Substitutions in an antibody Fv designed against rabbit alpha-2-HS-glycoprotein

The target is the cystatin fetuin-A-type domain of alpha-2-HS-glycoprotein from Oryctolagus cuniculus.

Target sequence: YREHNCDDPEAEQVALLAVDHINNHLQQGYKHILNRIDKVKVWPRRPTGEVYELEIDTLETTCHALDPTPLANCSVRQVTQHAVEGDCDFHVLKQDGQFTVLSAKCD

Starting Fv, numbered sequentially along each chain: VH: QVQLVQSGAEVKKPGASVKVSCKASGYTSTSQYMNWVRQAPGQGLEWMGWIIPRYGSTDYAQKVQGRVTMTADTSTSTAYMDLRSLRSDDTAVYYCARRDYKNFGRVMDVWGQGTTVTVSS VL: DIVMTQTPLSLSVTPGQPASISCKSSQSLLGSSGKNRLYWYLQKPGQPPQLLIYEASNRFSGVPDRFSGSGSGTDFTLKISRVEAEDVGIYYCMQYLRKRYTFGQGTKVEIK

Here is the predicted structure of the unmutated complex.
Amino acid sequence: YREHNCDDPEAEQVALLAVDHINNHLQQGYKHILNRIDKVKVWPRRPTGEVYELEIDTLETTCHALDPTPLANCSVRQVTQHAVEGDCDFHVLKQDGQFTVLSAKCD
Amino acid sequence: QVQLVQSGAEVKKPGASVKVSCKASGYTSTSQYMNWVRQAPGQGLEWMGWIIPRYGSTDYAQKVQGRVTMTADTSTSTAYMDLRSLRSDDTAVYYCARRDYKNFGRVMDVWGQGTTVTVSS
Amino acid sequence: DIVMTQTPLSLSVTPGQPASISCKSSQSLLGSSGKNRLYWYLQKPGQPPQLLIYEASNRFSGVPDRFSGSGSGTDFTLKISRVEAEDVGIYYCMQYLRKRYTFGQGTKVEIK
């Protein structure tokens, strides 16, 4: 594998897709926003493609899991609520210019 | 270079409050955690809490919950720690420390110079 | 909160000799990424703490290779292969598995 720059726009694009995947699979609790990317590793995949392994940190928003409100309109939960981060690991396939979430696990 | 510059030493009486400032320079990410850590004379390090300046979100150590308020002014890149109802065992050096800027995990990588707060009768 | 226990609390070392510091956590520090969320700091006299080791075993930039970290889960060790005069200070382990940091009690390392 190779380490990838977490400040790279592609790393952010992949991280945002991963957060969207989490939020679309939530049944309870609050939606998350991306806070930071902690680490990105890129693994070659045969015969083609790459697998992105991401560690990301997320924050809970004021929007409940099933709220149809776009994430951009959700606020970070306030001081009295403990901004609990998600400590999440993803594997995302990049193939033919497309990204697919292979796995997602948050603590 | 990234620097955290803290306000000067304070001498307080029991029951008073103290507000320590921490100004960031050379770096202006408002989504990074700012931690506060204190160290009483001859004692170890004690984490007090953090703030995320952009969002105002905080978490405080149990021991200081209810007596501490952490705030930030993003327009001046300055974080504040306000400790109320001071006791003699609050005498310590208070540090601000940011959570890492780069991919080194979840470290506090840049520390302020420390602010001595003395609480005496 | 996760309790961090260091041993020994004080260590007196002849220059050029090895030193070893143990840190034990009340819970596993192994995150879902497979990384141990354990960090080692050195506080030299009159200075704020400085990072030595991140994620249990990785040396921070500029840290000499005589420093090494090892361990996983709940048991961690910092080793100095040959202690030098500049290594004097208090060594802390720290965890950050979830949002709240906790430190060990510190290990004072002195030259005898």
């Amino acid at each position: 594998y190779r380490e990838h720059n977490c400040d790279d726009p592609e790393a952010e694009q992949v991280a945002l897709l991963a957060v969207d995947h989490i939020n679309n699979h939530l049944q309870q609790g609050y939606k998350h926003i991306l806070n930071r990317i902690d680490k990105v590793k890129v693994w070659p995949r045969r015969p083609t493609g790459e697998v992105y392994e991401l560690e990301i940190d997320t924050l809970e928003t004021t929007c409940h899991a099933l709220d149809p409100t776009p994430l951009a309109n959700c606020s970070v939960r306030q001081v009295t609520q403990h901004a609990v981060e998600g400590d999440c690991d993803f594997h995302v396939l990049k193939q033919d210019g497309q990204f697919t979430v292979l796995s997602a696990k948050c603590d | 270079q990234v620097q955290l510059v803290q306000s000067g030493a304070e001498v307080k009486k029991p029951g008073a409050s103290v507000k320590v400032s921490c100004k960031a320079s050379g770096y202006t990410s408002t989504s990074q955690y700012m931690n506060w850590v204190r160290q009483a004379p001859g004692q170890g390090l004690e984490w007090m809490g953090w703030i995320i300046p952009r969002y105002g979100s905080t978490d405080y150590a149990q021991k200081v919950q209810g007596r501490v308020t952490m705030t930030a002014d993003t327009s001046t890149s300055t974080a504040y720690m306000d400790l109320r109802s001071l006791r003699s065992d609050d005498t310590a050096v208070y540090y601000c420390a940011r959570r890492d800027y780069k991919n080194f995990g979840r470290v506090m990588d840049v520390w302020g110079q420390g602010t001595t707060v003395t609480v005496s009768s | 909160d996760i309790v961090m226990t260091q041993t020994p609390l004080s260590l007196s070392v002849t220059p050029g000799q090895p030193a070893s510091i143990s840190c034990k956590s009340s819970q596993s520090l192994l995150g879902s990424s497979g990384k141990n969320r354990l960090y080692w700091y050195l506080q030299k006299p009159g200075q704020p703490p400085q990072l030595l080791i991140y994620e249990a075993s990785n040396r921070f930039s500029g840290v000499p290779d005589r420093f090494s970290g090892s361990g996983s889960g709940t048991d961690f060790t910092l080793k100095i292969s040959r202690v030098e005069a500049e290594d004097v200070g208090i060594y802390y382990c720290m965890q950050y598995l979830r949002k709240r940091y906790t430190f060990g009690q510190g290990t004072k390392v002195e030259i005898k």

All structures and binding effects are computed predictions, not experimental measurements.

Predicted binding after S to T at VH position 31, in CDR-H1, is as poor as before. Neither version adopts a reliable pose on the target, so the added methyl group cannot be interpreted, and the starting design is retained.

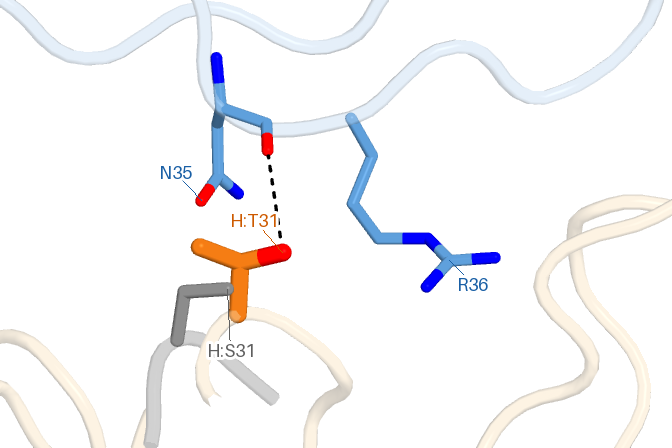
S to T at VH position 31 near target N35 and R36, with the old side chain gray, the new one orange and target residues blue. These views use one predicted model apiece and draw its polar contacts as dashes; only those that persist from model to model count as bonds in the text.

Per the model, K to V at VL position 99, in CDR-L3, probably leaves recognition of the target equally poor. Exchanging a long cation for a small hydrophobe leaves the placement of the Fv uncertain, and the substitution is dropped.

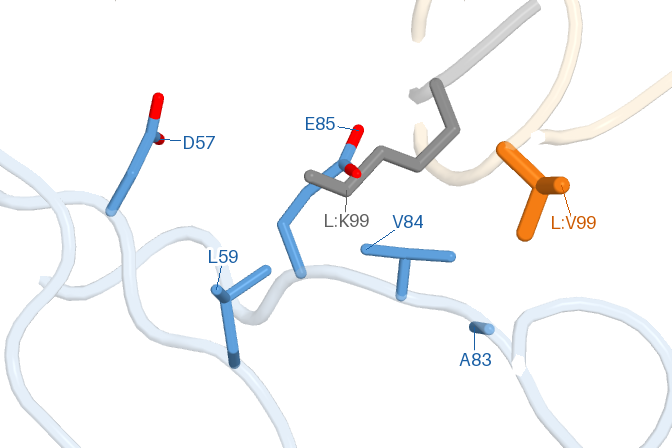
K to V at VL position 99, with target D57, L59 and A83 to E85.

Carrying S to A at VH position 57, in CDR-H2, the modelled complex appears more stable than that of the starting design. A defined pose emerges, in which VH A57 only grazes target V76, Q78 and A83. Removing a hydroxyl may suit this partly nonpolar patch, although such light contacts hardly explain the gain. This mutant becomes the best design so far.

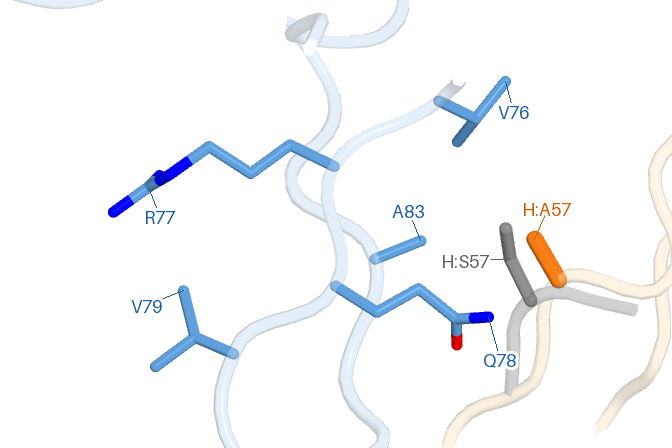
S to A at VH position 57, with target V76, Q78 and A83.

The prediction for Y to H at VH position 55, in CDR-H2, places it about level with the best design so far. The smaller ring still lies against target L59 and V76 but no longer reaches I33. Elsewhere, VH Q32 gains a hydrogen bond to target R36, while VH T58 loses one to target Q78. The changes may offset each other, and the mutant is set aside.

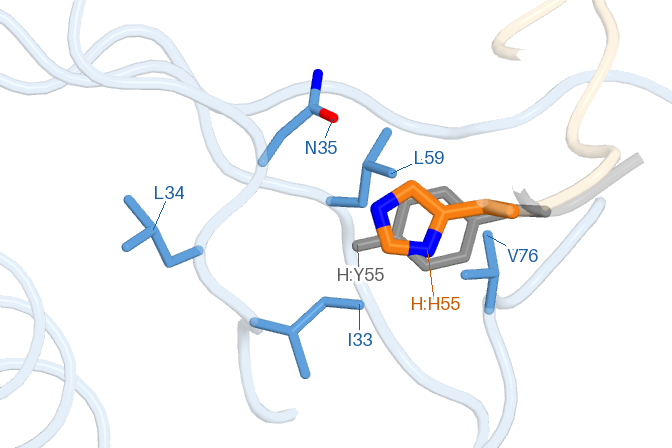
Y to H at VH position 55, with target I33, L59 and V76.

Computed binding after three VH substitutions, S to V at position 31, D to T at position 59 and R to K at position 99, is about the same. VH V31 remains peripheral, and T59 in CDR-H2 rests on target H82 without the former hydrogen bond. In CDR-H3, K99 gives up the arginine's salt bridges to target D57 and E85, but also its close approach to the like-charged target R36. New packing of VH Q32 and Y33 against that arginine may compensate. None of the three is kept.

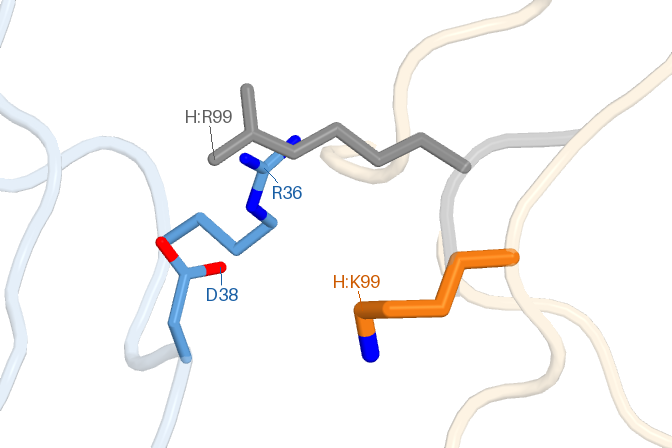
R to K at VH position 99, with target R36 and D38 and the old binder superposed on the new pose.

According to the model, Y to F at VH position 33 (CDR-H1) with S to N at VL position 32 (CDR-L1) probably leaves recognition intact. Lacking the hydroxyl, VH F33 loses hydrogen bonds to target N35 and E85 but stays against E85. VL N32 trades a side-chain hydrogen bond to target D107 for one to the backbone of C106. The pose shifts, and new bonds from the VH S31 backbone to target N35 and R36 may balance the losses. The pair is not adopted.

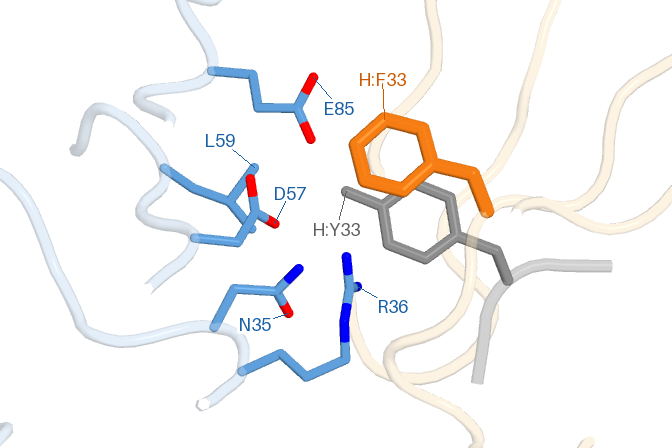
Y to F at VH position 33, with target N35, D57 and E85.

With R to Y at VL position 37, in CDR-L1, the predicted complex appears far less stable than that of the best design so far. The arginine forms a salt bridge with target D87, which a neutral aromatic ring cannot replace, and the mutant has no dependable pose. This suggests a need for positive charge here, and the substitution is rejected.

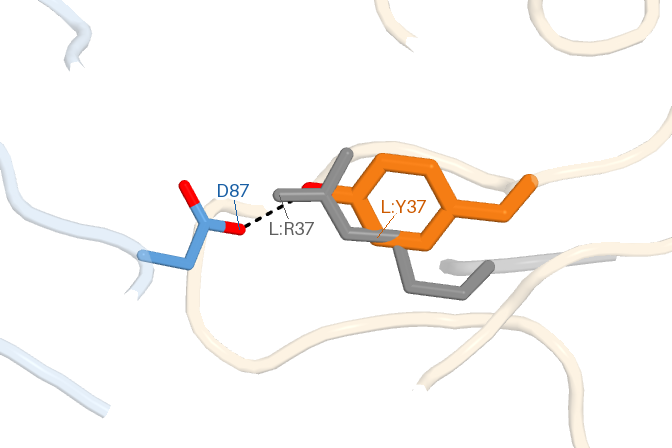
R to Y at VL position 37, with target D87.

Modelling of R to K at VH position 99 alone places it below the best design so far. The arginine bridges target D57 and E85, whereas the lysine mutant cannot be placed with confidence and is discarded. A guanidinium may span two carboxylates better than an amine does, but the same lysine is tolerated alongside VH V31 and T59, so its cost seems to depend on context.

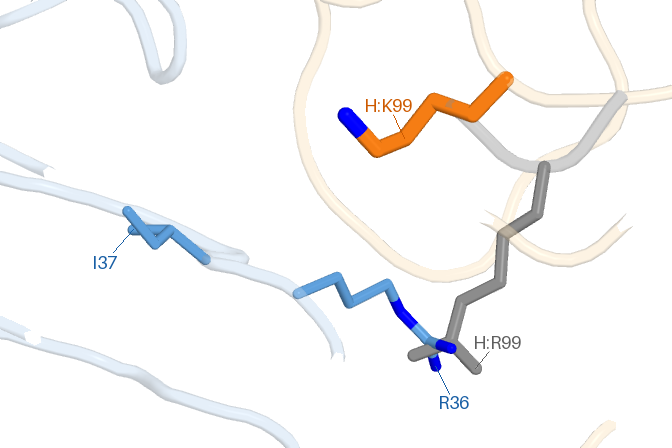
R to K at VH position 99, with target R36 and I37 and the old binder superposed on the new pose.

Expected binding after K to R at VL position 35, in CDR-L1, is essentially unchanged. Both residues pair with target E55. Arginine adds packing there but also approaches the positive target K39, which may cancel any benefit. The lysine stays.

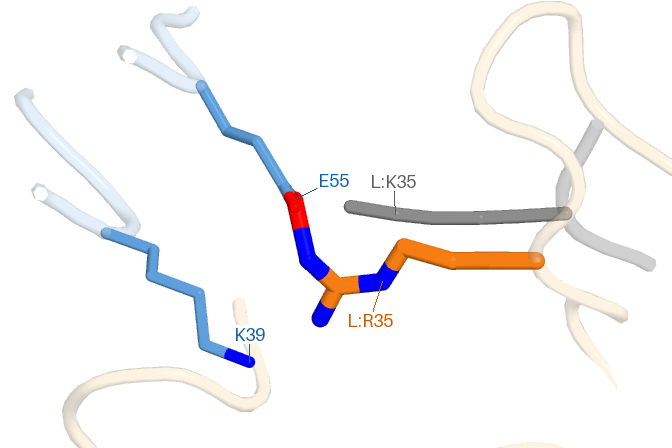
K to R at VL position 35, with target K39 and E55.

Per the model, combining Y to H at VH position 55, S to T at VL position 33 and R to K at VL position 37 probably enhances recognition. In CDR-L1, S33 only brushes target D89, whereas T33 hydrogen-bonds to target D107. VL K37 preserves the salt bridge to target D87, consistent with charge being what matters, and VH H55 still covers target L59 and V76. VH R106 switches from target D87 to E85, and VH R99 releases target D57. The histidine is neutral alone, which hints at a VL contribution without isolating it. All three are carried forward.

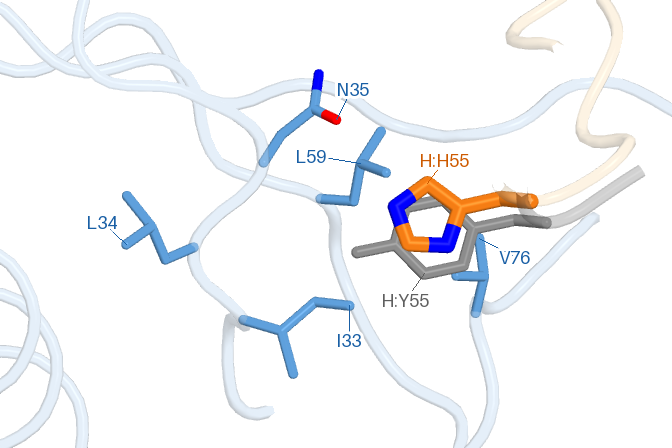
Y to H at VH position 55, with target I33, N35, L59 and V76.

Carrying T to R at VH position 58, R to E at VH position 99 and R to Q at VL position 100, the computed complex appears far less stable. Beforehand, the backbone of T58 in CDR-H2 bonds to target Q78 and A83, VH R99 pairs with target E85, and R100 in CDR-L3 engages target H82. Afterwards no credible pose remains. A carboxylate facing target E85 is a plausible cause, but the three effects cannot be separated, and all are rejected.

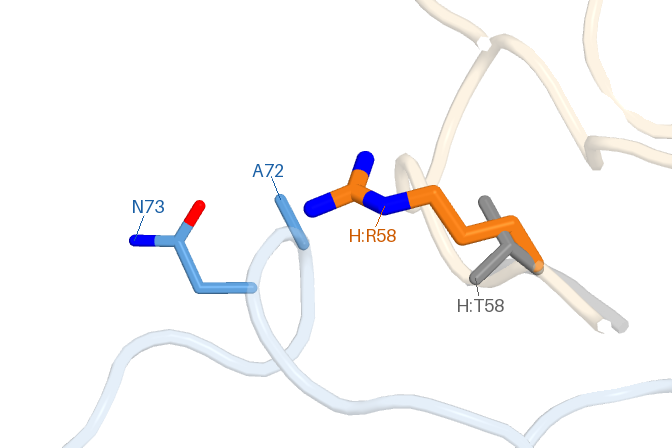
T to R at VH position 58, with target A72 and N73 and the old binder superposed on the new pose.

The prediction for D to Y at VH position 109 with T to S at VL position 33 puts this mutant below the best design so far. Position 109, in CDR-H3, has no persistent target contact with either residue. VL S33 bonds to target D89 and holds D107 through its backbone instead of its side chain. The pose moves, and VH Y33 loses its hydrogen bonds to target N35 and E85. Either substitution could be responsible, and neither is kept.

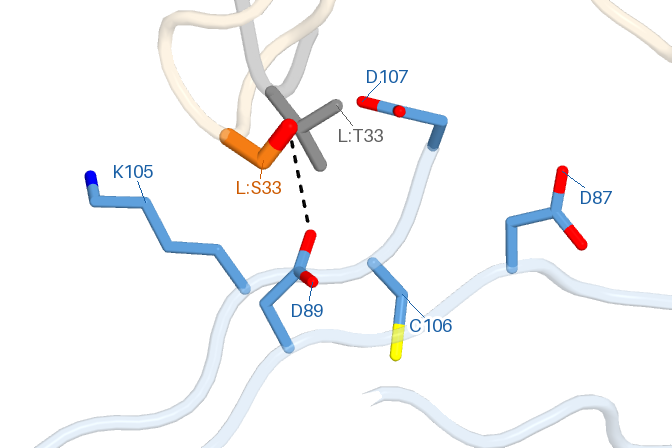
T to S at VL position 33, with target D89, K105 and D107.

Predicted binding after S to N at VL position 32 and Y to M at VL position 96 is stronger. VL N32 keeps the serine's backbone-mediated bonds with target C106 and D107 but lacks its side-chain bond to D107. In CDR-L3, M96 gives up the tyrosine's hydrogen bond and packing with target E85. These local losses do not explain the gain, which may arise in CDR-H1, where S29 and S31 now bond to target R36. Both substitutions enter the best design so far.

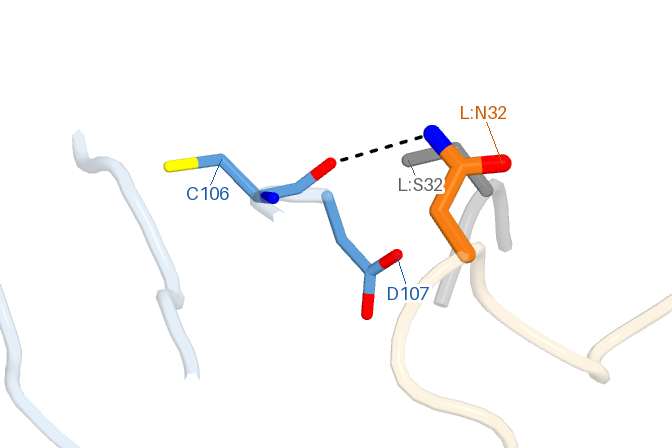
S to N at VL position 32, with target C106 and D107.

In the model, Y to R at VH position 101, in CDR-H3, probably leaves recognition much as it is. The tyrosine skims target D38, while the arginine forms a salt bridge with target D7 and bonds to the backbone of I37. It also lies against target R36, where repulsion may offset these gains. It is not retained.

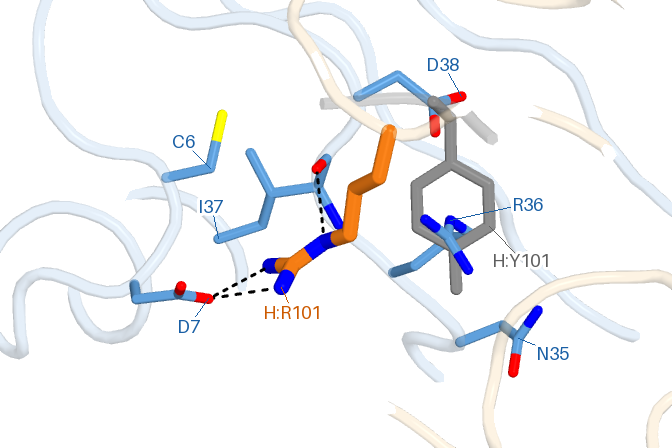
Y to R at VH position 101, with target D7, R36, I37 and D38.

Bearing R to K at VL position 98, in CDR-L3, the modelled complex appears about as stable as before. The arginine has marginal contact with target D107 and the lysine has no lasting contact, suggesting that this side chain contributes little. The arginine remains.

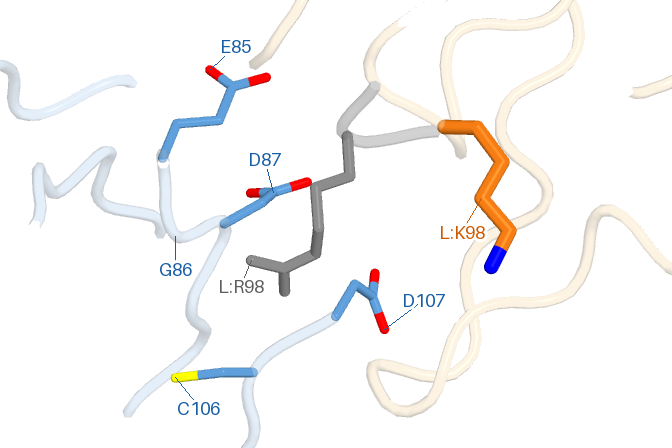
R to K at VL position 98, with target E85, D87 and D107.

Modelling of Y to N at VH position 33 places it roughly level with the best design so far. The tyrosine packs against and hydrogen-bonds to target D57 and E85, whereas asparagine keeps only the bond to E85. A new salt bridge from VH R99 to target D87 may make up for the missing ring. The tyrosine is kept.

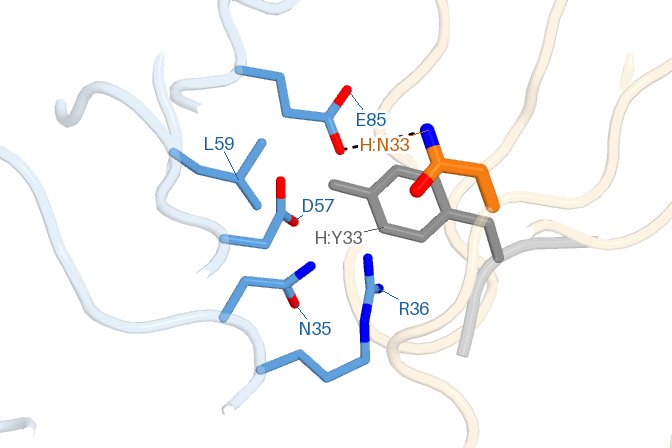
Y to N at VH position 33, with target N35, D57 and E85.

Computed binding after N to D at VH position 103, V to L at VH position 107 and N to D at VL position 32 is about the same. In CDR-H3, residue 103 moves its backbone bond from target D38 to K39 and brings a negative charge near target E3, while residue 107 stays out of steady contact. VL D32 loses the bond to target C106. New packing by VH Y101 and R106 may compensate, and the mutant is set aside.

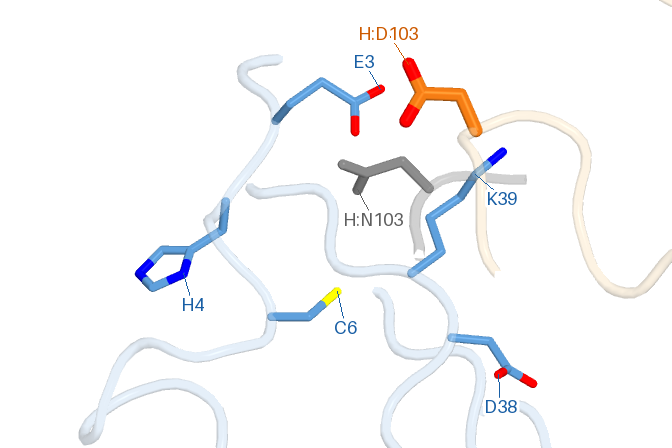
N to D at VH position 103, with target E3, D38 and K39.

Per the model, N to D at VL position 32 alone probably leaves recognition intact. The side-chain bond to the target C106 backbone again disappears, but the residue's own backbone still bonds to target D107, which may explain the tolerance. The asparagine is retained.

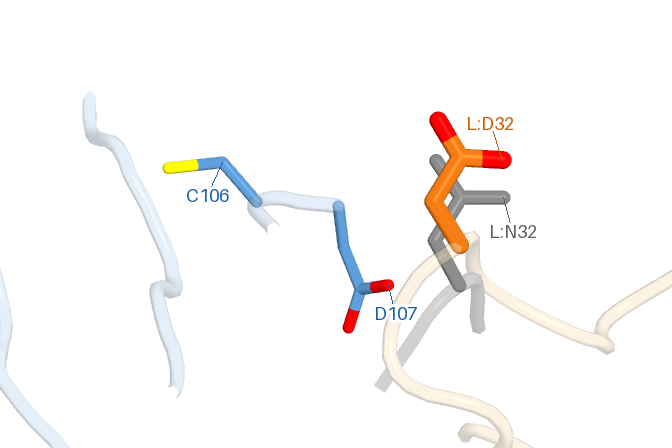
N to D at VL position 32, with target C106 and D107.

The best design overall carries A57 and H55 in VH and N32, T33, K37 and M96 in VL. It is predicted to bind far better than the starting Fv, with moderate confidence in the modelled interface.

Final Fv: VH: QVQLVQSGAEVKKPGASVKVSCKASGYTSTSQYMNWVRQAPGQGLEWMGWIIPRHGATDYAQKVQGRVTMTADTSTSTAYMDLRSLRSDDTAVYYCARRDYKNFGRVMDVWGQGTTVTVSS VL: DIVMTQTPLSLSVTPGQPASISCKSSQSLLGNTGKNKLYWYLQKPGQPPQLLIYEASNRFSGVPDRFSGSGSGTDFTLKISRVEAEDVGIYYCMQMLRKRYTFGQGTKVEIK

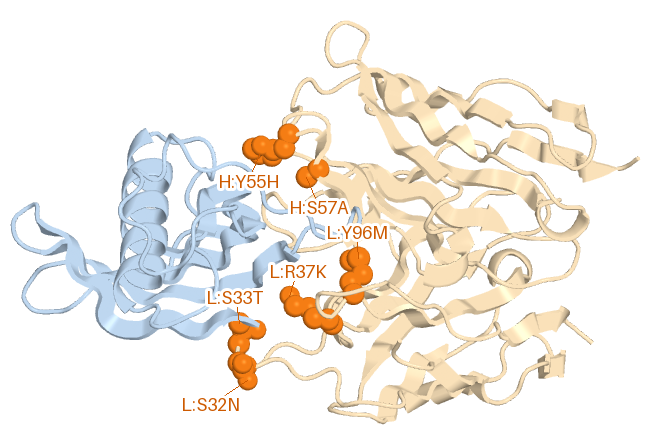
The whole final complex, with the target pale blue, the binder pale orange and side chains that differ from the start as orange spheres.

The predictions favor a binder that meets the target's acidic strands with positive side chains: VH R99 and R106 at target D57 and E85, VL K35 at target E55 and D89, and VL K37 at target D87. Either lysine or arginine serves at the two VL positions, while arginine is safer at VH position 99. Against target L59, V76 and A83, they favor packing by VH W50, I52 and a ring at position 55, with alanine rather than serine at 57 and backbone bonds from T58. Small polar residues suit the edges, with VH S29 and S31 at target R36 and VL N32 and T33 at target C106 and D107, although the benefit of the latter two, like that of VL M96, appears only in combinations. The predictions disfavor tyrosine at VL position 37 and, less certainly, an acid at VH position 99, and they show no gain from extra contacts that bring a positive charge close to target R36 or K39.